# Minibinder interface edits against a barstar domain protein

The target is a barstar (barnase inhibitor) domain-containing protein from Eubacteriales.

Target sequence: MITTDTFVFYEHEGEFIHIADCSISEIQNSRGRLEYLEGYISIQYYGTELAGAAYYDNIIPLWKNIIDGLSEYSENRNTIIFFPDNASTMTLHSVNQIQIVLGLNESHYALTEKEFFHALLTSAREFFEWLGDGVYTKKSRQLEMVLVNLR

Starting binder: MSERRRLVLEEVEGMTAEEFQKLQTAIVLEYEENGGTDMSEDELDELIEAMKEVHEEALRERQ

Co-folded model of the target and the binder:
Amino acid sequence: MITTDTFVFYEHEGEFIHIADCSISEIQNSRGRLEYLEGYISIQYYGTELAGAAYYDNIIPLWKNIIDGLSEYSENRNTIIFFPDNASTMTLHSVNQIQIVLGLNESHYALTEKEFFHALLTSAREFFEWLGDGVYTKKSRQLEMVLVNLR
Amino acid sequence: MSERRRLVLEEVEGMTAEEFQKLQTAIVLEYEENGGTDMSEDELDELIEAMKEVHEEALRERQ
Repeated sequence: MITTDTFVFYEHEGEFIHIADCSISEIQNSRGRLEYLEGYISIQYYGTELAGAAYYDNIIPLWKNIIDGLSEYSENRNTIIFFPDNASTMTLHSVNQIQIVLGLNESHYALTEKEFFHALLTSAREFFEWLGDGVYTKKSRQLEMVLVNLR
Repeated sequence: MSERRRLVLEEVEGMTAEEFQKLQTAIVLEYEENGGTDMSEDELDELIEAMKEVHEEALRERQ
């Protein structure tokens, strides 16, 4: 069981809050702009954290880089995704039709590809809907069809 | 291979989620390193699926 969740920094609370617990309007009202919205994507495997708050970055371009990287993966079965400001990288490469390897810097995790992409793309679509970005919402749904539903 | 498979599945029953993830990763990376010469693709997928079934059942029983 793989779960993913998006957290954003809420300045009034001084902490990262799940996007389900706030609105984009609340974040905008508290800071006045979105050029550097800090956040992170939690990735958990059976409740064990593979990625958490240590991987925080500018969350909007981070998610966009991930979606663009998944587009590359859909064609080449391999991609490298650079974090916008953090020196971290995320890598994905196919092992076979079922197993994928997720790399986070030097750490590597074998995951069931379909379960990973289902969790990741569901979270991506939820984030871009929360943000109000229709282009990347559509891209996320198209990738879900290609990487999850049609496989 | 069937004795080793049985021993692996017995170990999985007592594993934490972190231990299980490390084991799955080790098995898959070893498969890649060996170029599939020690284990076929179908054997890998069957082993990982069996491990997941044992692990999930053990977690349900403890929770």

All structures and binding effects here are computational predictions, not measurements.

## Around the target's Val95–Asn96 loop

The first design changes binder glutamate 41 to valine, and predicted binding falls relative to the starting parent. Both side chains, on helix 3, rest against target Asn96, so the contacts do not explain the loss.

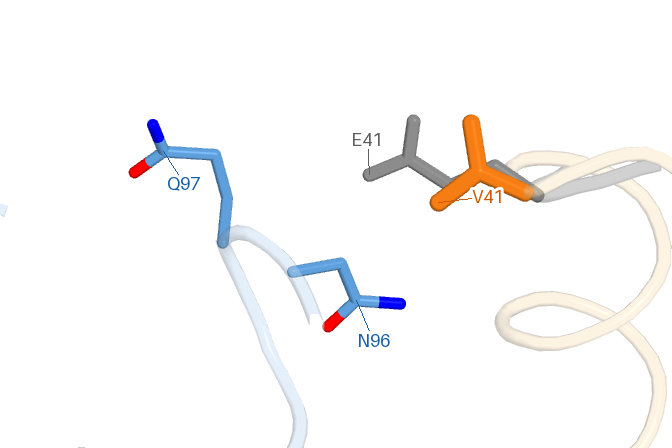
Glutamate 41 (gray, old) to valine (orange, new), with target Asn96 and Gln97 in blue. Each close-up shows one of several predicted models, with close polar atoms joined by dashes; the discussion ignores those that don't recur across predictions.

With glutamate 32 changed to valine, the binder is predicted to bind less readily. This helix 2 position still touches target Val95 but loses its hydrogen bond to target His93, which valine's side chain cannot make. That may account for the drop, though binder His55 also leaves target Tyr46.

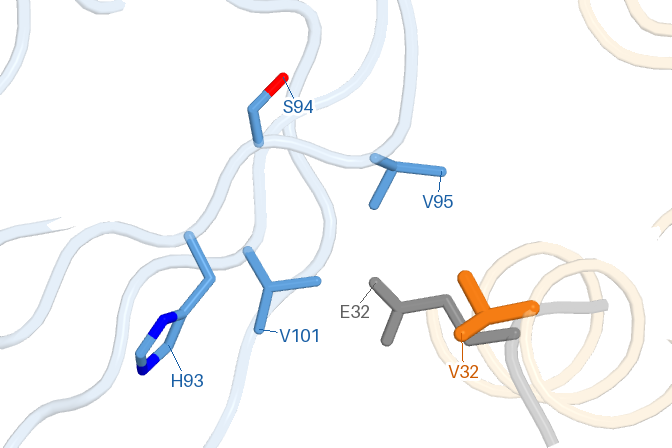
Glutamate 32 to valine, beside target His93 and Val95.

It seems that glutamate 32 to aspartate, with aspartate 45 to arginine, leaves modelled affinity far lower. The shorter acid still reaches target His93, but the arginine, on helix 3, loses the hydrogen bond to target Asn96. Binder Gln24 also loses its bond to target Gln99. Neither edit can be blamed alone.

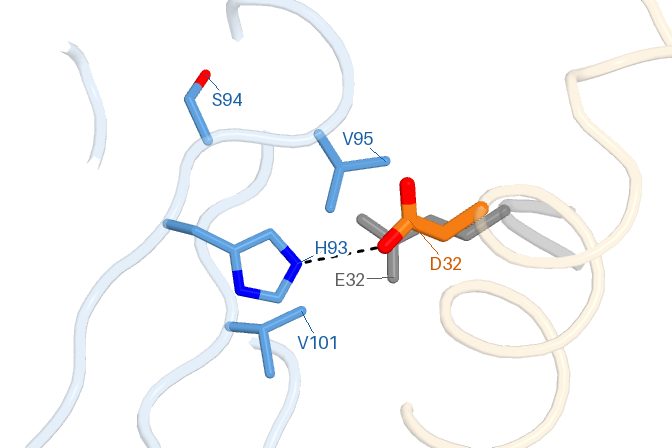
Glutamate 32 to aspartate, beside target His93 and Val95.

If the binder takes on leucine 44 to alanine and isoleucine 48 to threonine, its predicted engagement is severely impaired. Alanine gives up a faint contact with target Val95 and Asn96. Threonine bonds to target Gln99, while binder Gln24 loses its bonds to target Gln99 and Tyr45, so the new hydroxyl may be competing with an existing network.

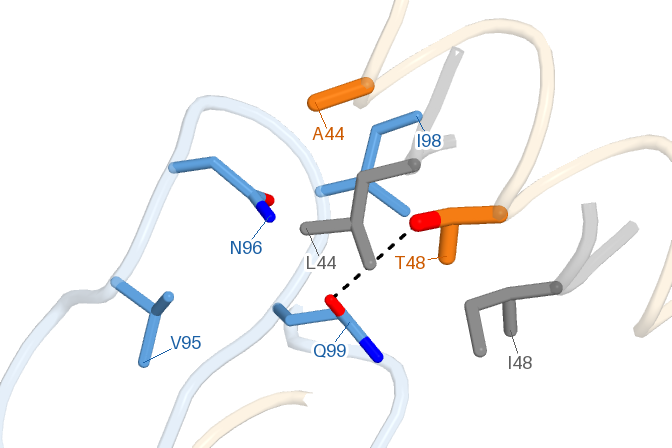
Leucine 44 to alanine and isoleucine 48 to threonine, near target Val95, Asn96 and Gln99.

## Target Tyr45, Tyr46 and Asn96

With lysine 52 to tyrosine, the binder is expected to bind much as before. This helix 3 position trades a hydrogen bond to target Thr112 and a salt bridge with target Glu115 for a hydrogen bond to target Tyr45. The parent keeps lysine.

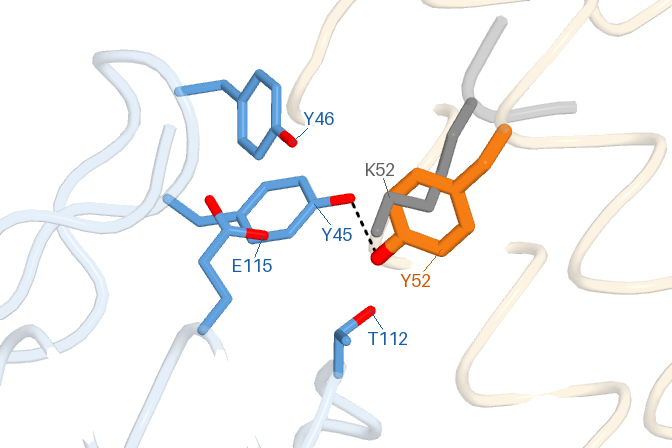
Lysine 52 to tyrosine, among target Tyr45, Thr112 and Glu115.

Modelling suggests that glutamate 56 to methionine costs the binder affinity. Methionine still lies against target Tyr46, but the hydrogen bond to that residue is gone. A polar partner for the tyrosine appears to be worth more here than packing alone.

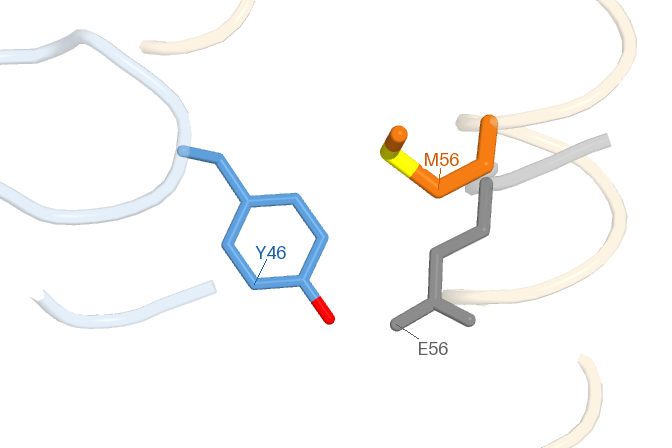
Glutamate 56 to methionine, beside target Tyr46.

For aspartate 45 to asparagine, the computed result is a gain in binding over the parent. The amide keeps both the hydrogen bond to target Asn96 and the contact with target Ile98, and a neutral group may sit more comfortably beside that hydrophobic side chain. Elsewhere, binder Phe20 gains contact with target Tyr46, while binder Glu18 stops packing against target Thr48. The edit carries forward.

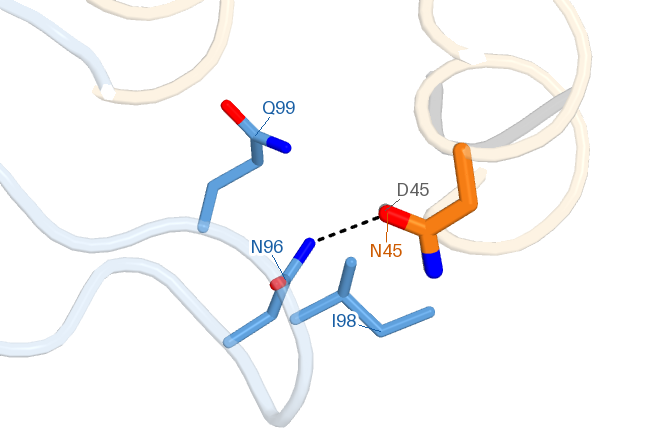
Aspartate 45 to asparagine, near target Asn96, Ile98 and Gln99.

Given tyrosine 31 to asparagine and leucine 44 to phenylalanine, the binder is predicted to bind far less readily. Asparagine loses the packing that the helix 2 tyrosine makes against target Val95, while phenylalanine, like leucine, only grazes target Asn96. Uncovering the valine is a plausible cause, but the design does not separate the edits.

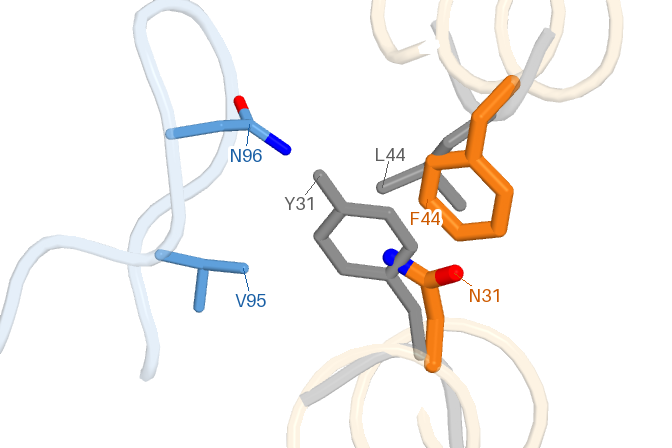
Tyrosine 31 to asparagine and leucine 44 to phenylalanine, near target Val95 and Asn96.

Glutamate 41 to aspartate, together with histidine 55 to phenylalanine, appears to leave predicted affinity higher. The shorter acid now only brushes target Asn96. Phenylalanine takes over histidine's contact with target Tyr46, where a more hydrophobic ring may pack better, and binder Glu32 gains packing against target His93. The credit belongs to the pair, and both edits join the parent.

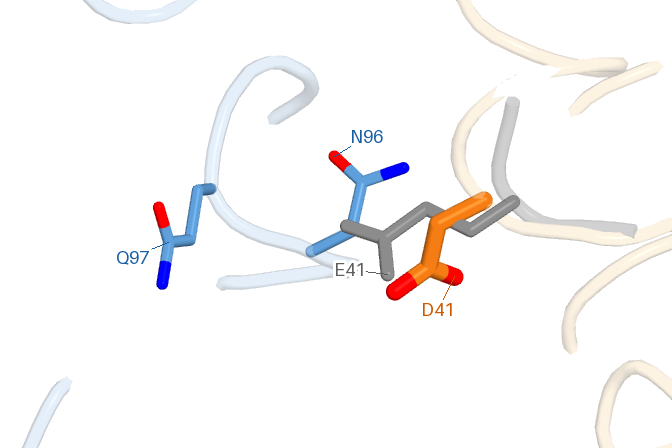
Glutamate 41 to aspartate, beside target Asn96 and Gln97.

If lysine 52 changes to methionine, modelled engagement is preserved. Methionine loses the bonds to target Thr112 and Glu115 and only skims the nearby surface. Along with the tyrosine result, this suggests that the salt bridge adds little, as is common when water competes for charged groups. The edit is not kept.

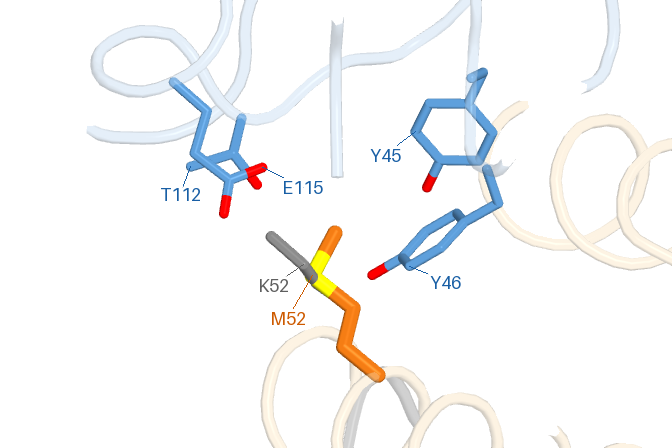
Lysine 52 to methionine, among target Tyr45, Tyr46, Thr112 and Glu115.

With phenylalanine 20 to tyrosine, the binder is expected to bind about as avidly as before. Either ring on helix 2 lies against target Tyr45 and Tyr46, and the added hydroxyl finds no bonding partner on the target. The parent keeps phenylalanine.

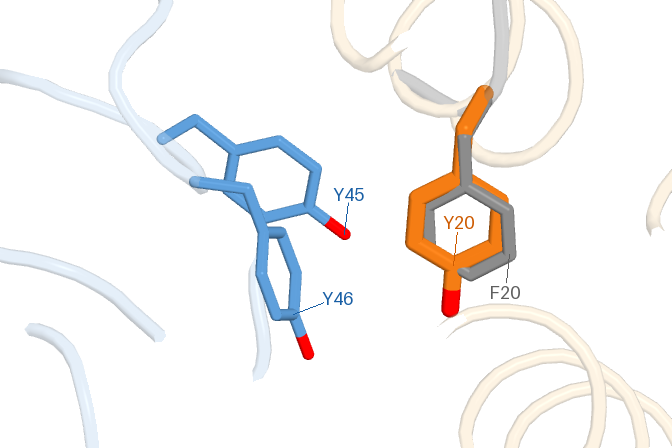
Phenylalanine 20 to tyrosine, beside target Tyr45 and Tyr46.

## Across the target's strands

Modelling suggests that valine 28 to histidine sharply lowers affinity. Histidine keeps this helix 2 position's contacts with target Val95, Gln99 and Ala110, and adds a hydrogen bond to that glutamine. However, binder Gln24 loses its bond to target Gln99, and binder Ile48 loses its packing there. The larger ring probably crowds a site that suits a compact side chain.

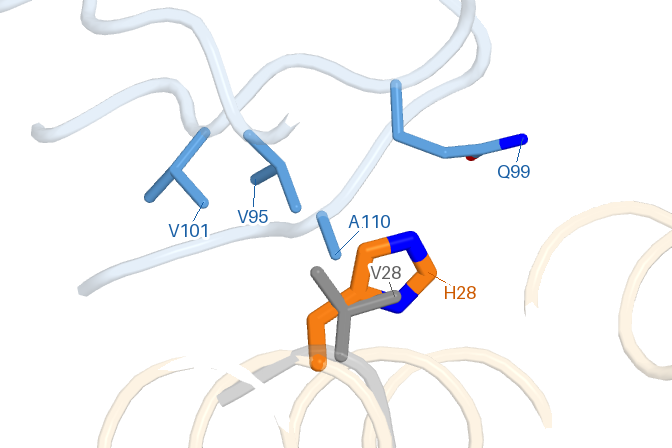
Valine 28 to histidine, among target Val95, Gln99 and Ala110.

For alanine 17 to leucine with tyrosine 31 to leucine, the result is a large loss in predicted binding. Binder Leu17 reaches target Thr48 as well as Tyr46, but binder Leu31 makes no lasting contact with target Val95. This again suggests that the aromatic ring matters, although extra bulk at position 17 could also hurt.

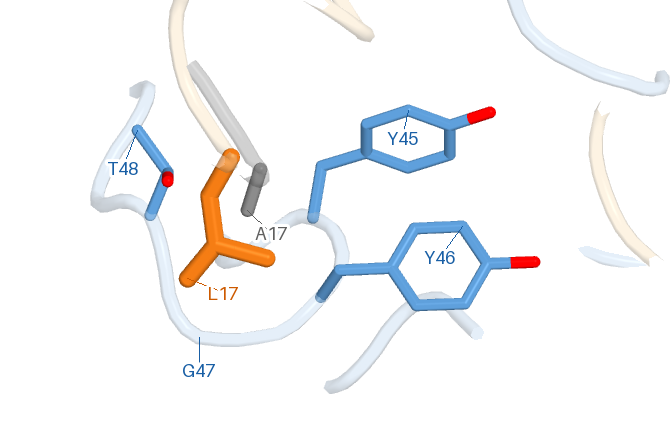
Alanine 17 to leucine, near target Tyr46 and Thr48.

Carrying isoleucine 48 to tyrosine, the binder is predicted to bind as before. The ring exchanges packing against target Gln99 for contact with target Ile98, and bonds to target Thr112 as binder Lys52 lets go of it. These trades may cancel, and the parent keeps isoleucine.

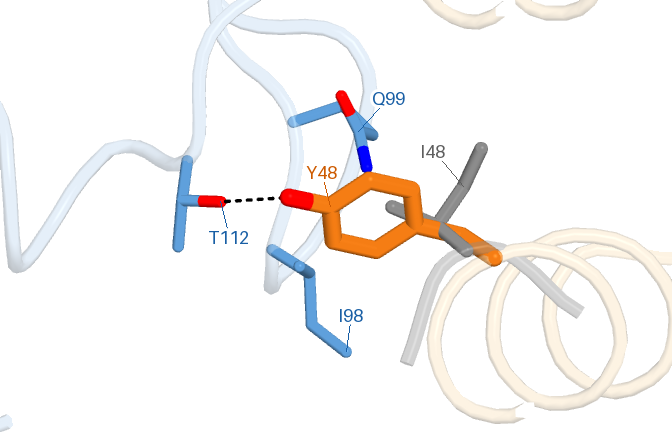
Isoleucine 48 to tyrosine, among target Ile98, Gln99 and Thr112.

It seems that glutamine 21 to leucine, with glutamate 32 to aspartate, leaves computed affinity lower. Leucine keeps contact with target Tyr45 and Tyr109 and adds target Leu50, but cannot bond to the backbone of target Ala110. Aspartate still bonds to target His93, though its packing shifts to target Val95. Either edit could be responsible.

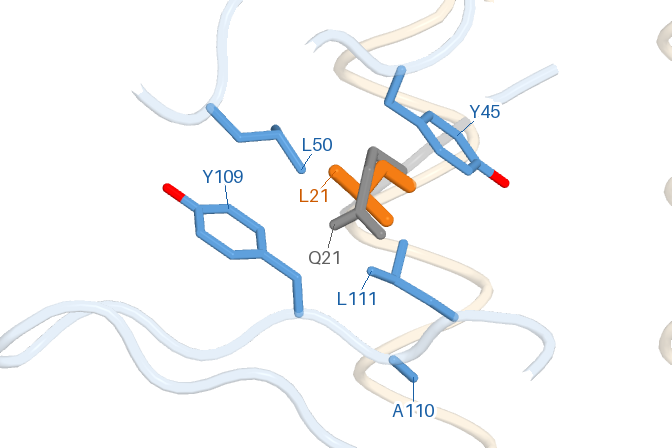
Glutamine 21 to leucine, among target Tyr45, Leu50, Tyr109 and Ala110.

If the binder takes on arginine 4 to tyrosine and glutamate 18 to lysine, its predicted engagement holds steady. Position 4, on helix 1, makes no lasting target contact in either form. Position 18 bonds to target Thr48 through its backbone, which may be why it tolerates charge reversal. Neither edit is kept.

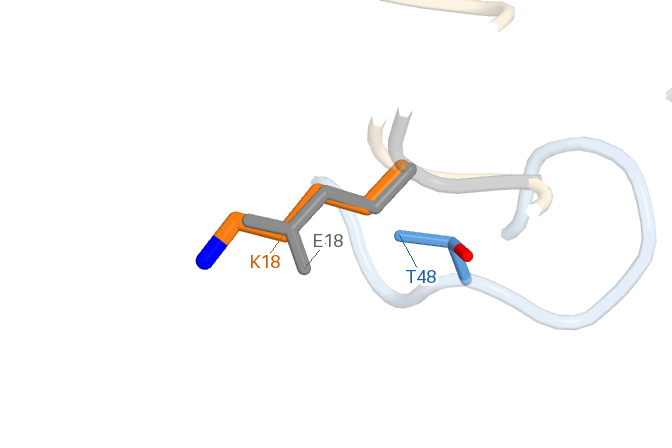
Glutamate 18 to lysine, beside target Thr48.

With glutamate 32 to isoleucine and isoleucine 48 to arginine, the binder is expected to bind less avidly. Position 32 loses its hydrogen bond to target His93. Arginine bonds to target Gln99 and the backbone of target Ala110, while binder Gln24 loses its bonds to both and to target Tyr45. The arginine seems to displace existing bonds, though its effect is not isolated.

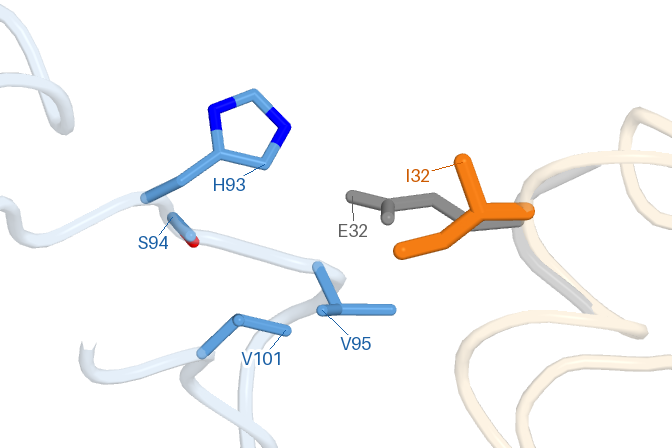
Glutamate 32 to isoleucine, beside target His93 and Val95.

## The whole interface

The best design combines glutamate 41 to aspartate, aspartate 45 to asparagine and histidine 55 to phenylalanine. Its predicted binding is far better than that of the starting binder, and its interface is modelled with confidence.

Final binder: MSERRRLVLEEVEGMTAEEFQKLQTAIVLEYEENGGTDMSDDELNELIEAMKEVFEEALRERQ

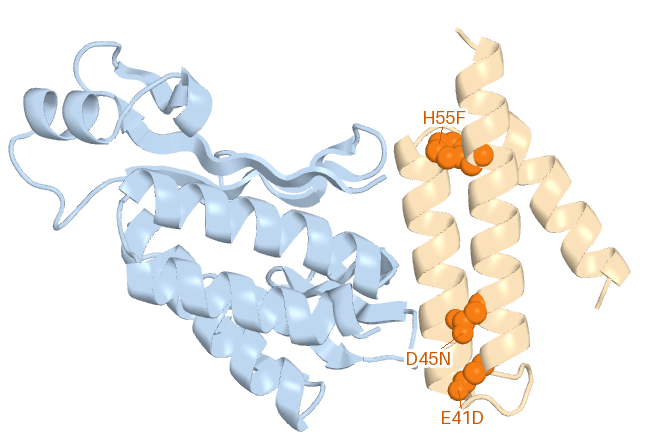
The final complex, with the target pale blue, the binder pale orange and the changed side chains as orange spheres.

On binder helix 2, the predictions favor glutamines at 21 and 24 and threonine at 25, all bonding to the backbone of target Ala110. Binder Gln24 also bonds to target Tyr45 and Gln99, and every design that breaks the latter bond fares worse. Nearby, they favor a compact valine at 28, an aromatic ring at 31 against target Val95, and glutamate at 32 for target His93. The evidence for 21 and 31 comes from paired edits, and 24 and 25 are never edited.

On helix 3, the predictions favor a neutral amide at 45 for target Asn96, and apparently an acid at 41. Target Tyr46 seems best served by hydrophobic packing from binder Ala17, Phe20, Phe55 and Leu59, plus a hydrogen bond from binder Glu56. Binder positions 4, 18 and 52 tolerate the replacements tried.

The predictions disfavor swapping the hydrogen-bonding side chains at 32 and 56 for hydrophobic ones, and adding polar groups at 28 or 48 that compete with binder Gln24 for target Gln99.